User: Which surface of the target does this antibody Fv cover? The target is a bacterial RelE/ParE family toxin from a type II toxin-antitoxin system.

Target: MSYQVLVGHEAEKTIVKLDRTTAGRIRDQIRKIAANPFDPRISNQLKMTPEKRYSRVGDWRIVYEVNEIQKVIDVSAVQHRSRVYKELKK

Starting Fv: VH: QVQLVQSGAEVKKPGSSVKVSCKASGYTSSDTTVHWVRQAPGQGLEWMGEILPSSGDTDYNQRFKGRVTITADESTSTAYMELSSLRSEDTAVYYCARHDWSGDSDISIWGQGTLVTVSS VL: DIVMTQTPLSLSVTPGQPASISCRSSQSDSELYSDPELHWYLQKPGQSPQLLIYEVSNRASGVPDRFSGSGSGTDFTLKISRVEAEDVGVYYCMQELGDTYTFGQGTKLEIK

Predicted complex (target, then binder):
Amino acid sequence: MSYQVLVGHEAEKTIVKLDRTTAGRIRDQIRKIAANPFDPRISNQLKMTPEKRYSRVGDWRIVYEVNEIQKVIDVSAVQHRSRVYKELKK
Amino acid sequence: QVQLVQSGAEVKKPGSSVKVSCKASGYTSSDTTVHWVRQAPGQGLEWMGEILPSSGDTDYNQRFKGRVTITADESTSTAYMELSSLRSEDTAVYYCARHDWSGDSDISIWGQGTLVTVSS
Amino acid sequence: DIVMTQTPLSLSVTPGQPASISCRSSQSDSELYSDPELHWYLQKPGQSPQLLIYEVSNRASGVPDRFSGSGSGTDFTLKISRVEAEDVGVYYCMQELGDTYTFGQGTKLEIK
């Protein structure tokens, strides 16, 4: 059973700026997240914000939340790994 | 398929600077980080820093604070590492490295290395 | 600063026998906002490093299945089930944590 994925405005802006291959890999990973958002092979929990999870594509991180009641995944950010951790430290 | 080709060996005097280049041939992305790693003779690998070419954002190992500057030129697919105020301890092989586009999710493509010798 | 400690620093192995290399991070688990990513590299004599294992247990392309990685938290292990002559070199673990990369000091593997 797949979840409905909502890609936030800022995440979408980032994806469209990336080169075609990187953007394509990120969109493929989002499809995998939709199929199983808790798959331990692709999903990691953020320890300091435990309601959020992330998935890795090279240097890039897909940050998302899962609403189990509505079966919705909210992709709130697509960021370079160094920026993700710097933003969390603020 | 992708190769990283570095500039040639250099001999420098203490107190001077060195700038090593790293050019990608084949397909690359400015959205993947370029890393610099050095290895002193008979010693292990030491990470120096990284740059994301598309943004110019850098991160440095604090052990080199103020002495290393990493830059990139997207138009030539070339990254640079400049190390200033050279000391004899900076004698090492300097590598550039980056992710493989086609498979791996970590650093897997390495340049051939550039020997920098610092001698008085 | 994070220190990655490898043991042993040198290993002499009879061909066909197993080998095991340990890597420990000085980073406390309670200070991590995500699990560290741990990778293994081999540097053969006269060559640039090559990736063996990424993200603890995934073999890089072309790496034989006699290489395996395991571990969690701050303790990680690389195993070679049957050492071959081509496995000679220096093995490094490397921790990727946020915007920082740290190598272990290396483990030299030799054939007895």
């Amino acid at each position: 059973m797949s979840y409905q994925v909502l890609v936030g405005h800022e995440a979408e802006k980032t994806i469209v700026k990336l080169d075609r291959t990187t953007a394509g890999r990120i969109r493929d990973q989002i499809r995998k997240i939709a199929a199983n958002p808790f798959d331990p092979r692709i999903s990691n929990q953020l320890k300091m914000t435990p309601e959020k999870r992330y998935s890795r594509v090279g240097d890039w991180r897909i940050v998302y939340e899962v609403n189990e009641i509505q079966k919705v995944i909210d992709v709130s950010a697509v960021q370079h790994r160094s920026r993700v951790y710097k933003e969390l430290k603020k | 398929q992708v190769q990283l080709v570095q500039s040639g060996a250099e001999v420098k005097k203490p107190g001077s600077s060195v700038k090593v280049s790293c050019k990608a041939s084949g397909y690359t992305s400015s959205d993947t980080t370029v890393h610099w790693v050095r290895q002193a003779p008979g010693q292990g690998l030491e990470w120096m820093g990284e740059i994301l070419p598309s943004s110019g954002d850098t991160d440095y190992n604090q052990r080199f604070k103020g002495r290393v500057t990493i830059t990139a030129d997207e138009s030539t697919s070339t990254a640079y590492m400049e190390l200033s105020s050279l000391r004899s301890e900076d004698t090492a092989v300097y590598y550039c490295a980056r992710h493989d586009w086609s498979g791996d999710s970590d650093i897997s493509i390495w340049g051939q290395g550039t020997l920098v010798t610092v001698s008085s | 600063d994070i220190v990655m400690t490898q043991t042993p620093l040198s290993l002499s192995v009879t061909p066909g026998q197993p080998a095991s290399i340990s890597c420990r991070s000085s980073q406390s688990d309670s200070e991590l906002y995500s699990d560290p990513e741990l990778h293994w590299y081999l540097q053969k004599p006269g060559q640039s490093p090559q990736l063996l294992i990424y993200e603890v247990s995934n073999r890089a392309s072309g790496v034989p299945d006699r290489f395996s990685g395991s571990g969690s938290g701050t303790d990680f292990t690389l195993k070679i089930s049957r050492v071959e002559a081509e496995d000679v070199g220096v093995y490094y673990c490397m921790q990727e944590l946020g915007d920082t990369y740290t190598f272990g000091q290396g483990t030299k593997l030799e054939i007895k």

Advisor: It covers a face rich in arginine and lysine, interspersed with aromatic and acidic residues. All structures and binding changes here come from prediction, with nothing measured in a lab. Numbering is sequential along each chain; binder residues are marked heavy or light, and all others belong to the target.

User: What does heavy p.Ser105Tyr do? The serine has no stable target contact.

Advisor: Predicted binding is essentially unchanged, so the start remains the running best. The tyrosine lies against Arg56, Val57 and Gly58 and hydrogen-bonds to the Arg56 backbone. Light Glu96 loses its salt bridge to Arg61, perhaps offsetting that gain.

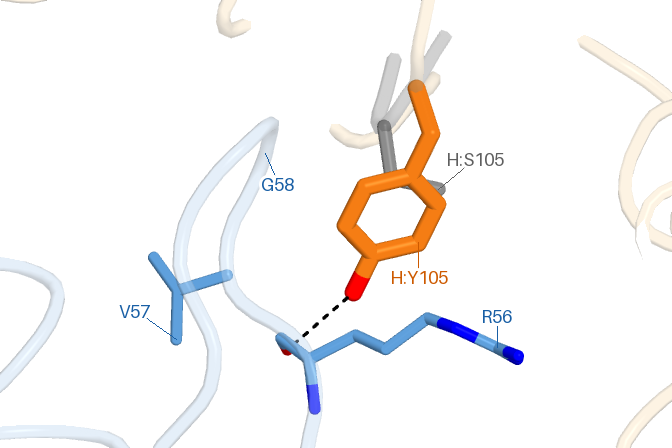
Heavy p.Ser105Tyr beside Arg56, Val57 and Gly58, with the old side chain gray, the new one orange and target residues blue. Throughout, dashed lines are the polar contacts of just the one model drawn; the description keeps to bonds found in a majority of the models.

User: Light Pro36 also lacks a steady partner. What about light p.Pro36Asn?

Advisor: Predicted binding is improved, and the replacement is kept. The asparagine hydrogen-bonds to Asn44, and neighbouring light Glu37 gains a hydrogen bond to Tyr54, though heavy Tyr27 loses one to Asp19. An amide probably suits this polar spot better than proline's ring.

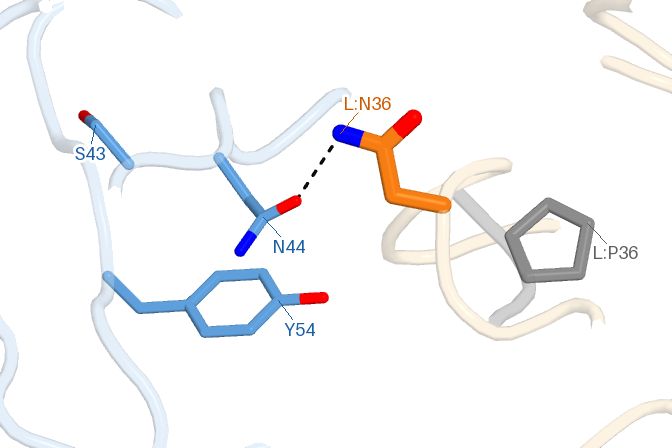
Light p.Pro36Asn near Ser43, Asn44 and Tyr54, with the old binder laid onto the new pose.

User: Heavy Thr33 hydrogen-bonds to target Asp59 and His80. How does heavy p.Thr33Gln fare?

Advisor: Computed binding goes down sharply, so threonine stays. The binder cannot be placed reliably, leaving its new contacts unknown. Glutamine may be too long for this site.

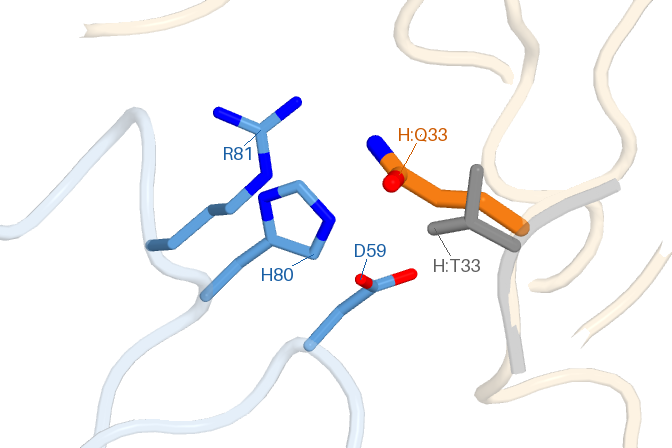
Heavy p.Thr33Gln with target Asp59, His80 and Arg81.

User: And heavy p.Leu52Asp, where the leucine rests against His80?

Advisor: Predicted affinity is lower, and leucine is retained. Aspartate only grazes His80, while heavy Asp31 loses its Leu18 contact and backbone hydrogen bond to Trp60. A short, charged group seems a poor substitute for nonpolar packing.

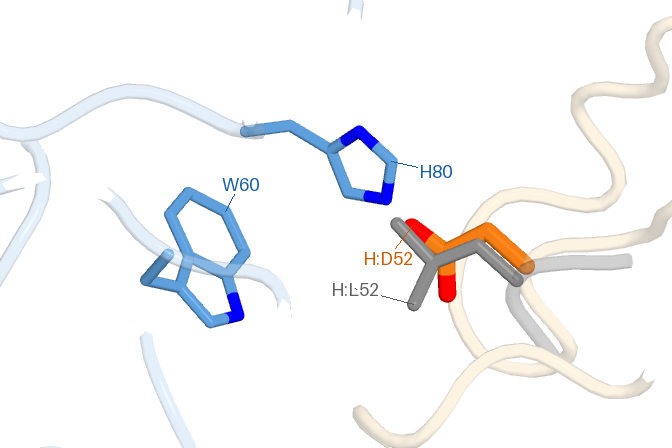
Heavy p.Leu52Asp beside Trp60 and His80.

User: Heavy Ser102 just brushes Arg25. What happens with heavy p.Ser102Gly?

Advisor: Computed binding stays about level, and the running best stands. The glycine backbone hydrogen-bonds to Arg25, but neither that bond nor the serine hydroxyl appears to matter much.

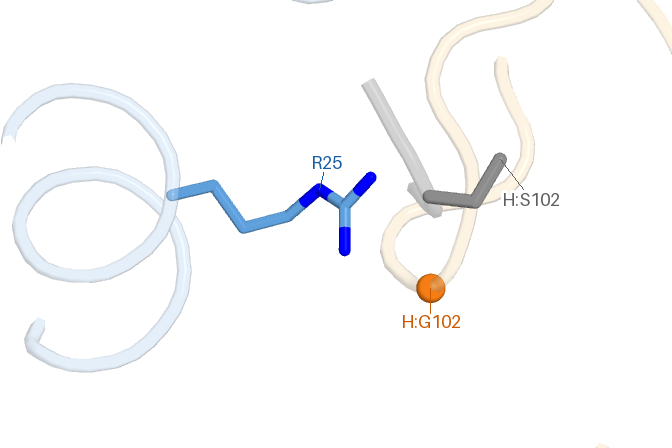
Heavy p.Ser102Gly next to Arg25.

User: The next step pairs light p.Tyr33Pro with light p.Gly98Trp. The tyrosine contacts Tyr54 and Tyr85 and shares a backbone hydrogen bond with Lys47; the glycine backbone bonds to Arg81.

Advisor: The modelled interface improves, and both replacements join the running best. Proline keeps the Lys47 bond and Tyr54 contact, while tryptophan settles against Leu46, Val84, Tyr85 and Leu88. Covering that hydrophobic patch plausibly helps, although this step cannot separate the two contributions.

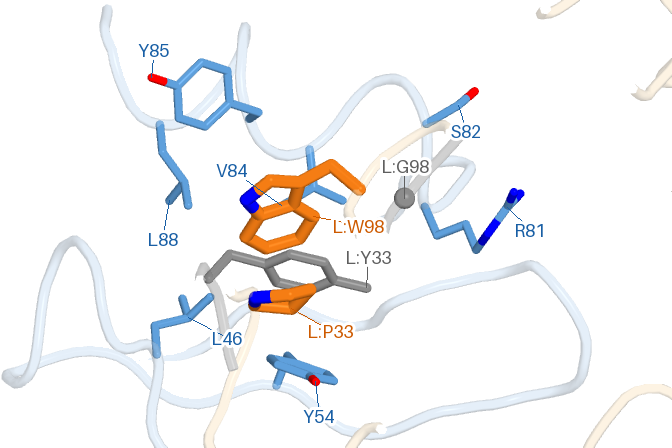
Light p.Tyr33Pro and light p.Gly98Trp among Leu46, Tyr54, Val84, Tyr85 and Leu88.

User: With light Pro33 now against Lys47 and Tyr54, what does light p.Pro33Ala do?

Advisor: It is predicted to impair binding, so proline stays. Alanine keeps the same contacts, though light Asp35 no longer rests against Lys47. Proline's rigidity may help shape the loop.

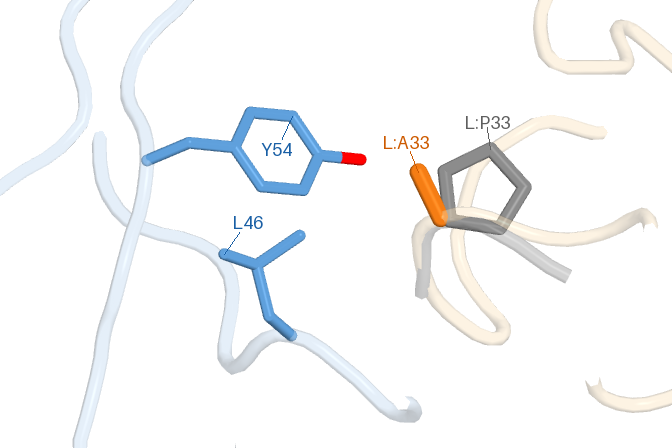
Light p.Pro33Ala near Leu46 and Tyr54.

User: Light His39 sits at the edge of contact with Arg56. What about light p.His39Tyr?

Advisor: Predicted binding is reduced, and histidine remains. The tyrosine hydrogen-bonds to Arg56, while heavy Tyr27 loses its bond to Thr21. These contacts do not clearly explain the decline.

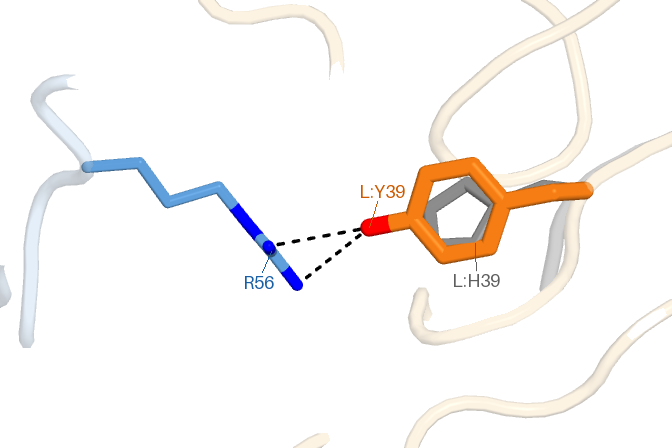
Light p.His39Tyr beside Arg56.

User: Suppose light p.Pro33Phe comes with light p.Asp99Leu. The proline meets Lys47 and Tyr54, and the aspartate lies against Ser82.

Advisor: The modelled interface deteriorates markedly, and neither is kept. Phenylalanine contacts Leu46, Tyr54, Arg61, Val84 and Tyr85 but lacks the Lys47 backbone bond; leucine meets Arg81, Ser82 and Tyr85. Light Asp29 and light Asp35 also lose packing with Lys47, suggesting a displaced loop, though either replacement could be responsible.

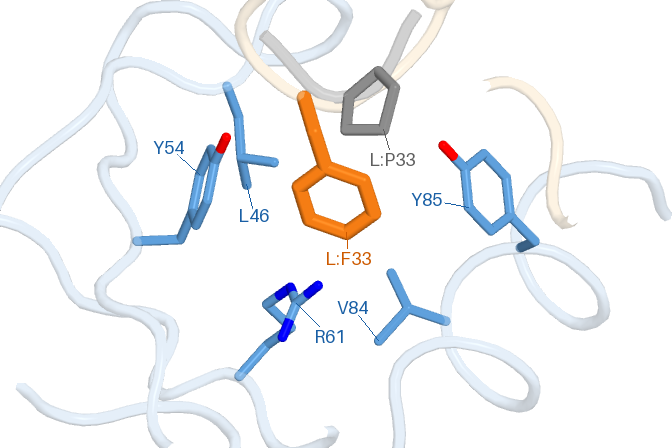
Light p.Pro33Phe among Leu46, Tyr54, Arg61, Val84 and Tyr85.

User: Light Trp98 covers Leu46, Val84, Tyr85 and Leu88. How does light p.Trp98Leu compare?

Advisor: Predicted affinity is much lower, so tryptophan stays. Leucine reaches only Tyr85 and Lys89, and heavy Asp106 loses its salt bridge to Arg56. Being hydrophobic is apparently insufficient without the indole's breadth.

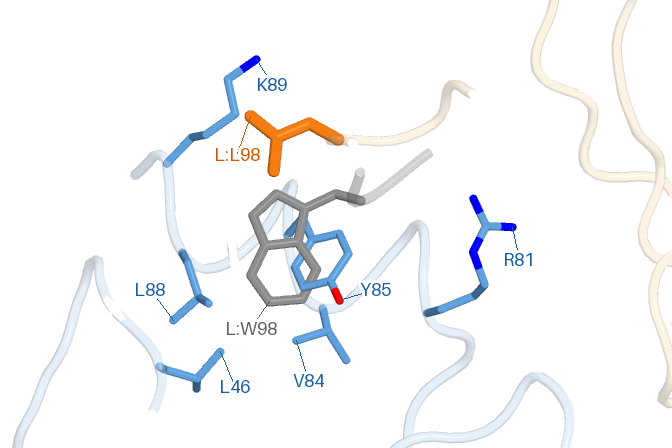
Light p.Trp98Leu with Leu46, Val84, Tyr85, Leu88 and Lys89.

User: What about heavy p.Asp31Gly? The aspartate touches Leu18, Thr22 and Trp60 and hydrogen-bonds to the Asp19 backbone, close to that residue's negative charge.

Advisor: Computed binding goes down, and aspartate is retained. Glycine preserves only an existing backbone hydrogen bond to Trp60. The lost side-chain contacts probably outweigh any relief from charge repulsion.

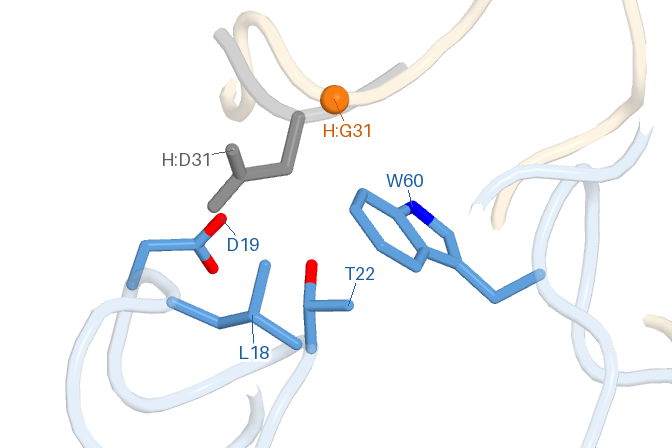
Heavy p.Asp31Gly near Leu18, Asp19, Thr22 and Trp60.

User: Back at heavy Ser102, in glancing contact with Arg25, what does heavy p.Ser102Glu give?

Advisor: Predicted binding hardly moves, so serine stays. Despite its opposite charge, glutamate only skims Arg25 and forms no salt bridge. As with glycine, the position looks tolerant.

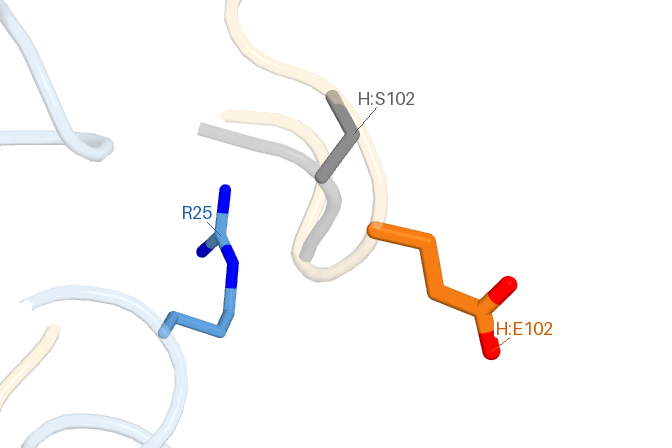
Heavy p.Ser102Glu next to Arg25.

User: Light Tyr101 lies against Arg81 and hydrogen-bonds to it. What follows from light p.Tyr101Phe?

Advisor: Predicted affinity is higher, making this the running best. The ring still meets Arg81 without the hydrogen bond, and light Trp98 gains a Tyr54 contact and a backbone bond to Ser82. Removing the hydroxyl may let the loop seat better.

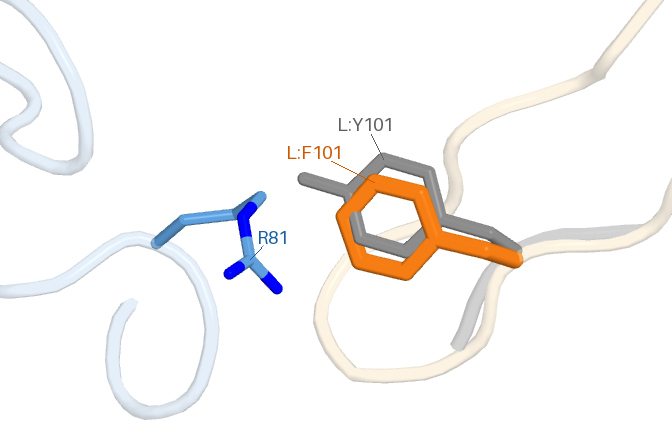
Light p.Tyr101Phe beside Arg81.

User: Another step combines heavy p.Glu50Asp and light p.Pro33Ser. The glutamate forms a salt bridge with Arg81, and the proline meets Lys47 and Tyr54.

Advisor: Predicted binding is greatly reduced, and both are dropped. Aspartate keeps the Arg81 bridge, but serine loses the backbone bond and only brushes Gln45, Lys47 and Tyr54. Heavy-chain salt bridges to Arg56 and Arg83 also disappear. A looser loop, a shorter acid or both could be the cause.

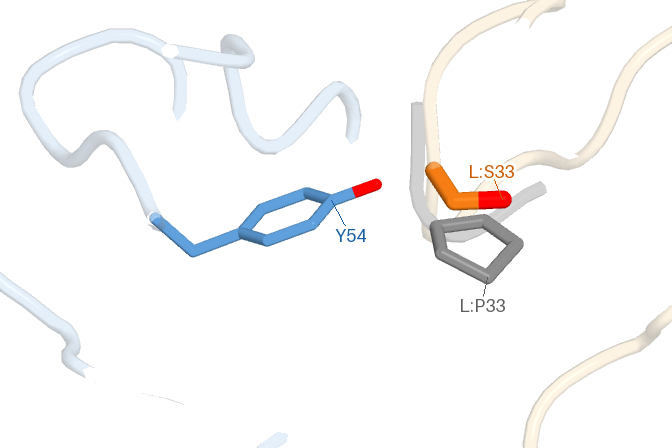
Light p.Pro33Ser near Tyr54.

User: And heavy p.Asp59Tyr with light p.Phe101Trp? The aspartate pairs with Arg83, while the phenylalanine rests on Arg81.

Advisor: Together they are predicted to impair binding severely, so the running best holds. Tyrosine trades the salt bridge for a hydrogen bond and packing with Ser82, and tryptophan scarcely reaches Arg81. Lost charge pairing and an oversized ring are both plausible reasons.

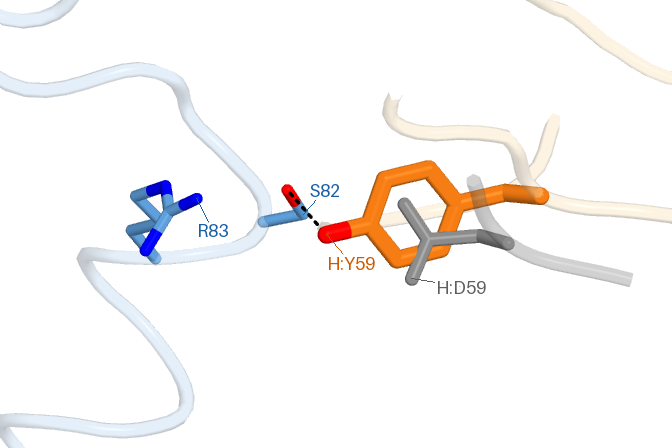
Heavy p.Asp59Tyr beside Ser82 and Arg83.

User: Light Leu32 makes marginal contact with Lys47. How about light p.Leu32Phe?

Advisor: The modelled interface deteriorates, and leucine stays. Phenylalanine engages Lys47 no better, and light Trp98 loses its backbone bond to Ser82, so the effect may be indirect.

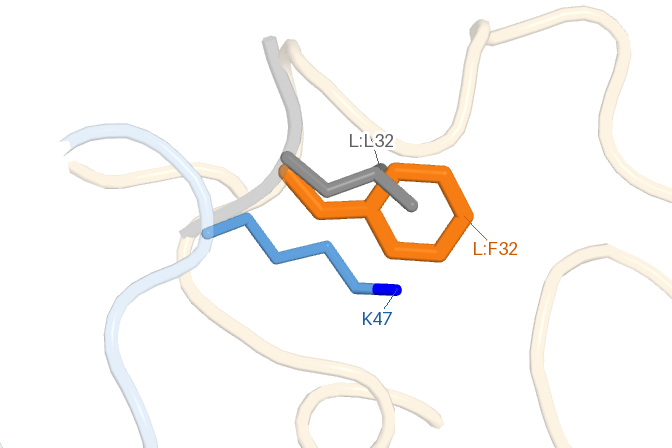
Light p.Leu32Phe near Lys47.

User: What does light p.Trp98Gly do? The tryptophan now contacts Leu46, Tyr54, Arg81, Val84 and Tyr85, with backbone bonds to Arg81 and Ser82.

Advisor: Computed binding goes down steeply, and tryptophan is retained. Glycine keeps only the backbone bond to Arg81. Because this reversal stands alone, it supports a major role for the large ring covering the hydrophobic patch.

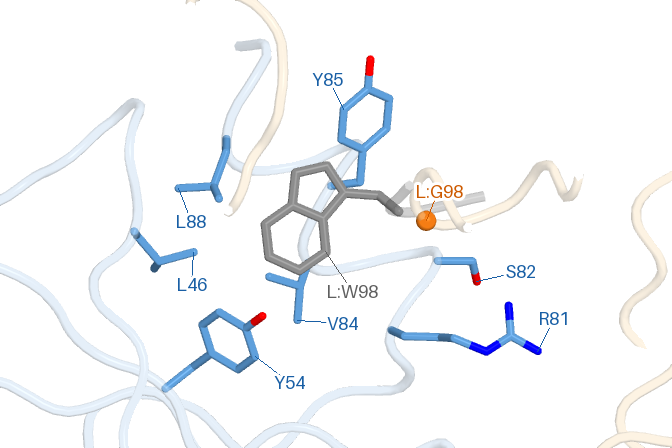
Light p.Trp98Gly among Leu46, Tyr54, Arg81, Ser82, Val84 and Tyr85.

User: Light Glu37 hydrogen-bonds to Tyr54 and forms a salt bridge with Arg56. What about light p.Glu37Tyr?

Advisor: Predicted affinity is far lower, so glutamate stays. Tyrosine lies against both residues but makes neither polar interaction, and heavy Asp106 also loses its Arg56 bridge. This basic site seems to need the negative charge.

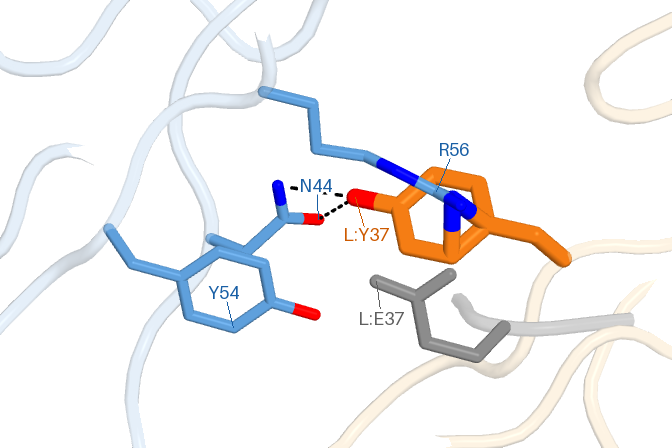
Light p.Glu37Tyr with Asn44, Tyr54 and Arg56.

User: Which design is best overall?

Advisor: It carries p.Tyr33Pro, p.Pro36Asn, p.Gly98Trp and p.Tyr101Phe, all in the light chain, and its predicted binding is greatly improved over the start, with a confidently modelled interface.

Final Fv: VH: QVQLVQSGAEVKKPGSSVKVSCKASGYTSSDTTVHWVRQAPGQGLEWMGEILPSSGDTDYNQRFKGRVTITADESTSTAYMELSSLRSEDTAVYYCARHDWSGDSDISIWGQGTLVTVSS VL: DIVMTQTPLSLSVTPGQPASISCRSSQSDSELPSDNELHWYLQKPGQSPQLLIYEVSNRASGVPDRFSGSGSGTDFTLKISRVEAEDVGVYYCMQELWDTFTFGQGTKLEIK

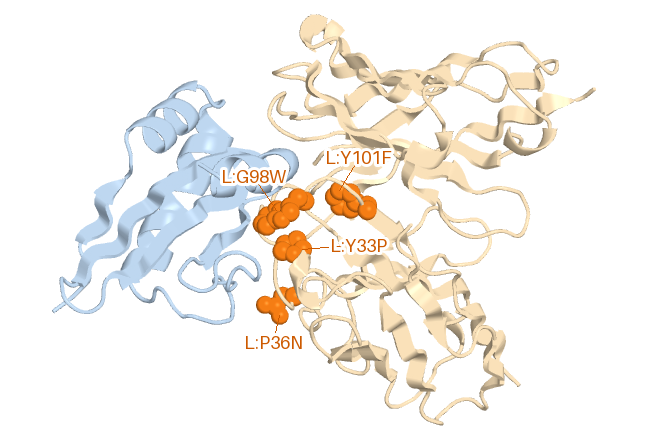
The whole final complex, with the target pale blue, the binder pale orange and side chains that differ from the start as orange spheres.

User: So what does this target want from a binder?

Advisor: The predictions favor tryptophan at light 98, spanning Leu46, Tyr54, Val84 and Tyr85, together with acids facing the target's arginines. The clearest case is light Glu37 at Arg56; heavy Glu50 at Arg81 and heavy Asp59 at Arg83 fit the pattern, though they change only in paired steps.

They also favor a rigid proline at light 33 with its backbone bonded to Lys47, an amide at light 36 for Asn44, and a plain phenyl ring at light 101 against Arg81. On the heavy chain, they prefer Asp31 for its packing and hydrogen bonding, a small polar Thr33 and a nonpolar Leu52. Heavy 102 and 105 tolerate the replacements tried but gain nothing.

They argue against shrinking light 98, lengthening heavy 33, putting an acid at heavy 52, or placing larger aromatics at light 32, 37 or 39. Extra contacts alone do not ensure higher predicted affinity, especially when salt bridges or backbone hydrogen bonds are lost in exchange.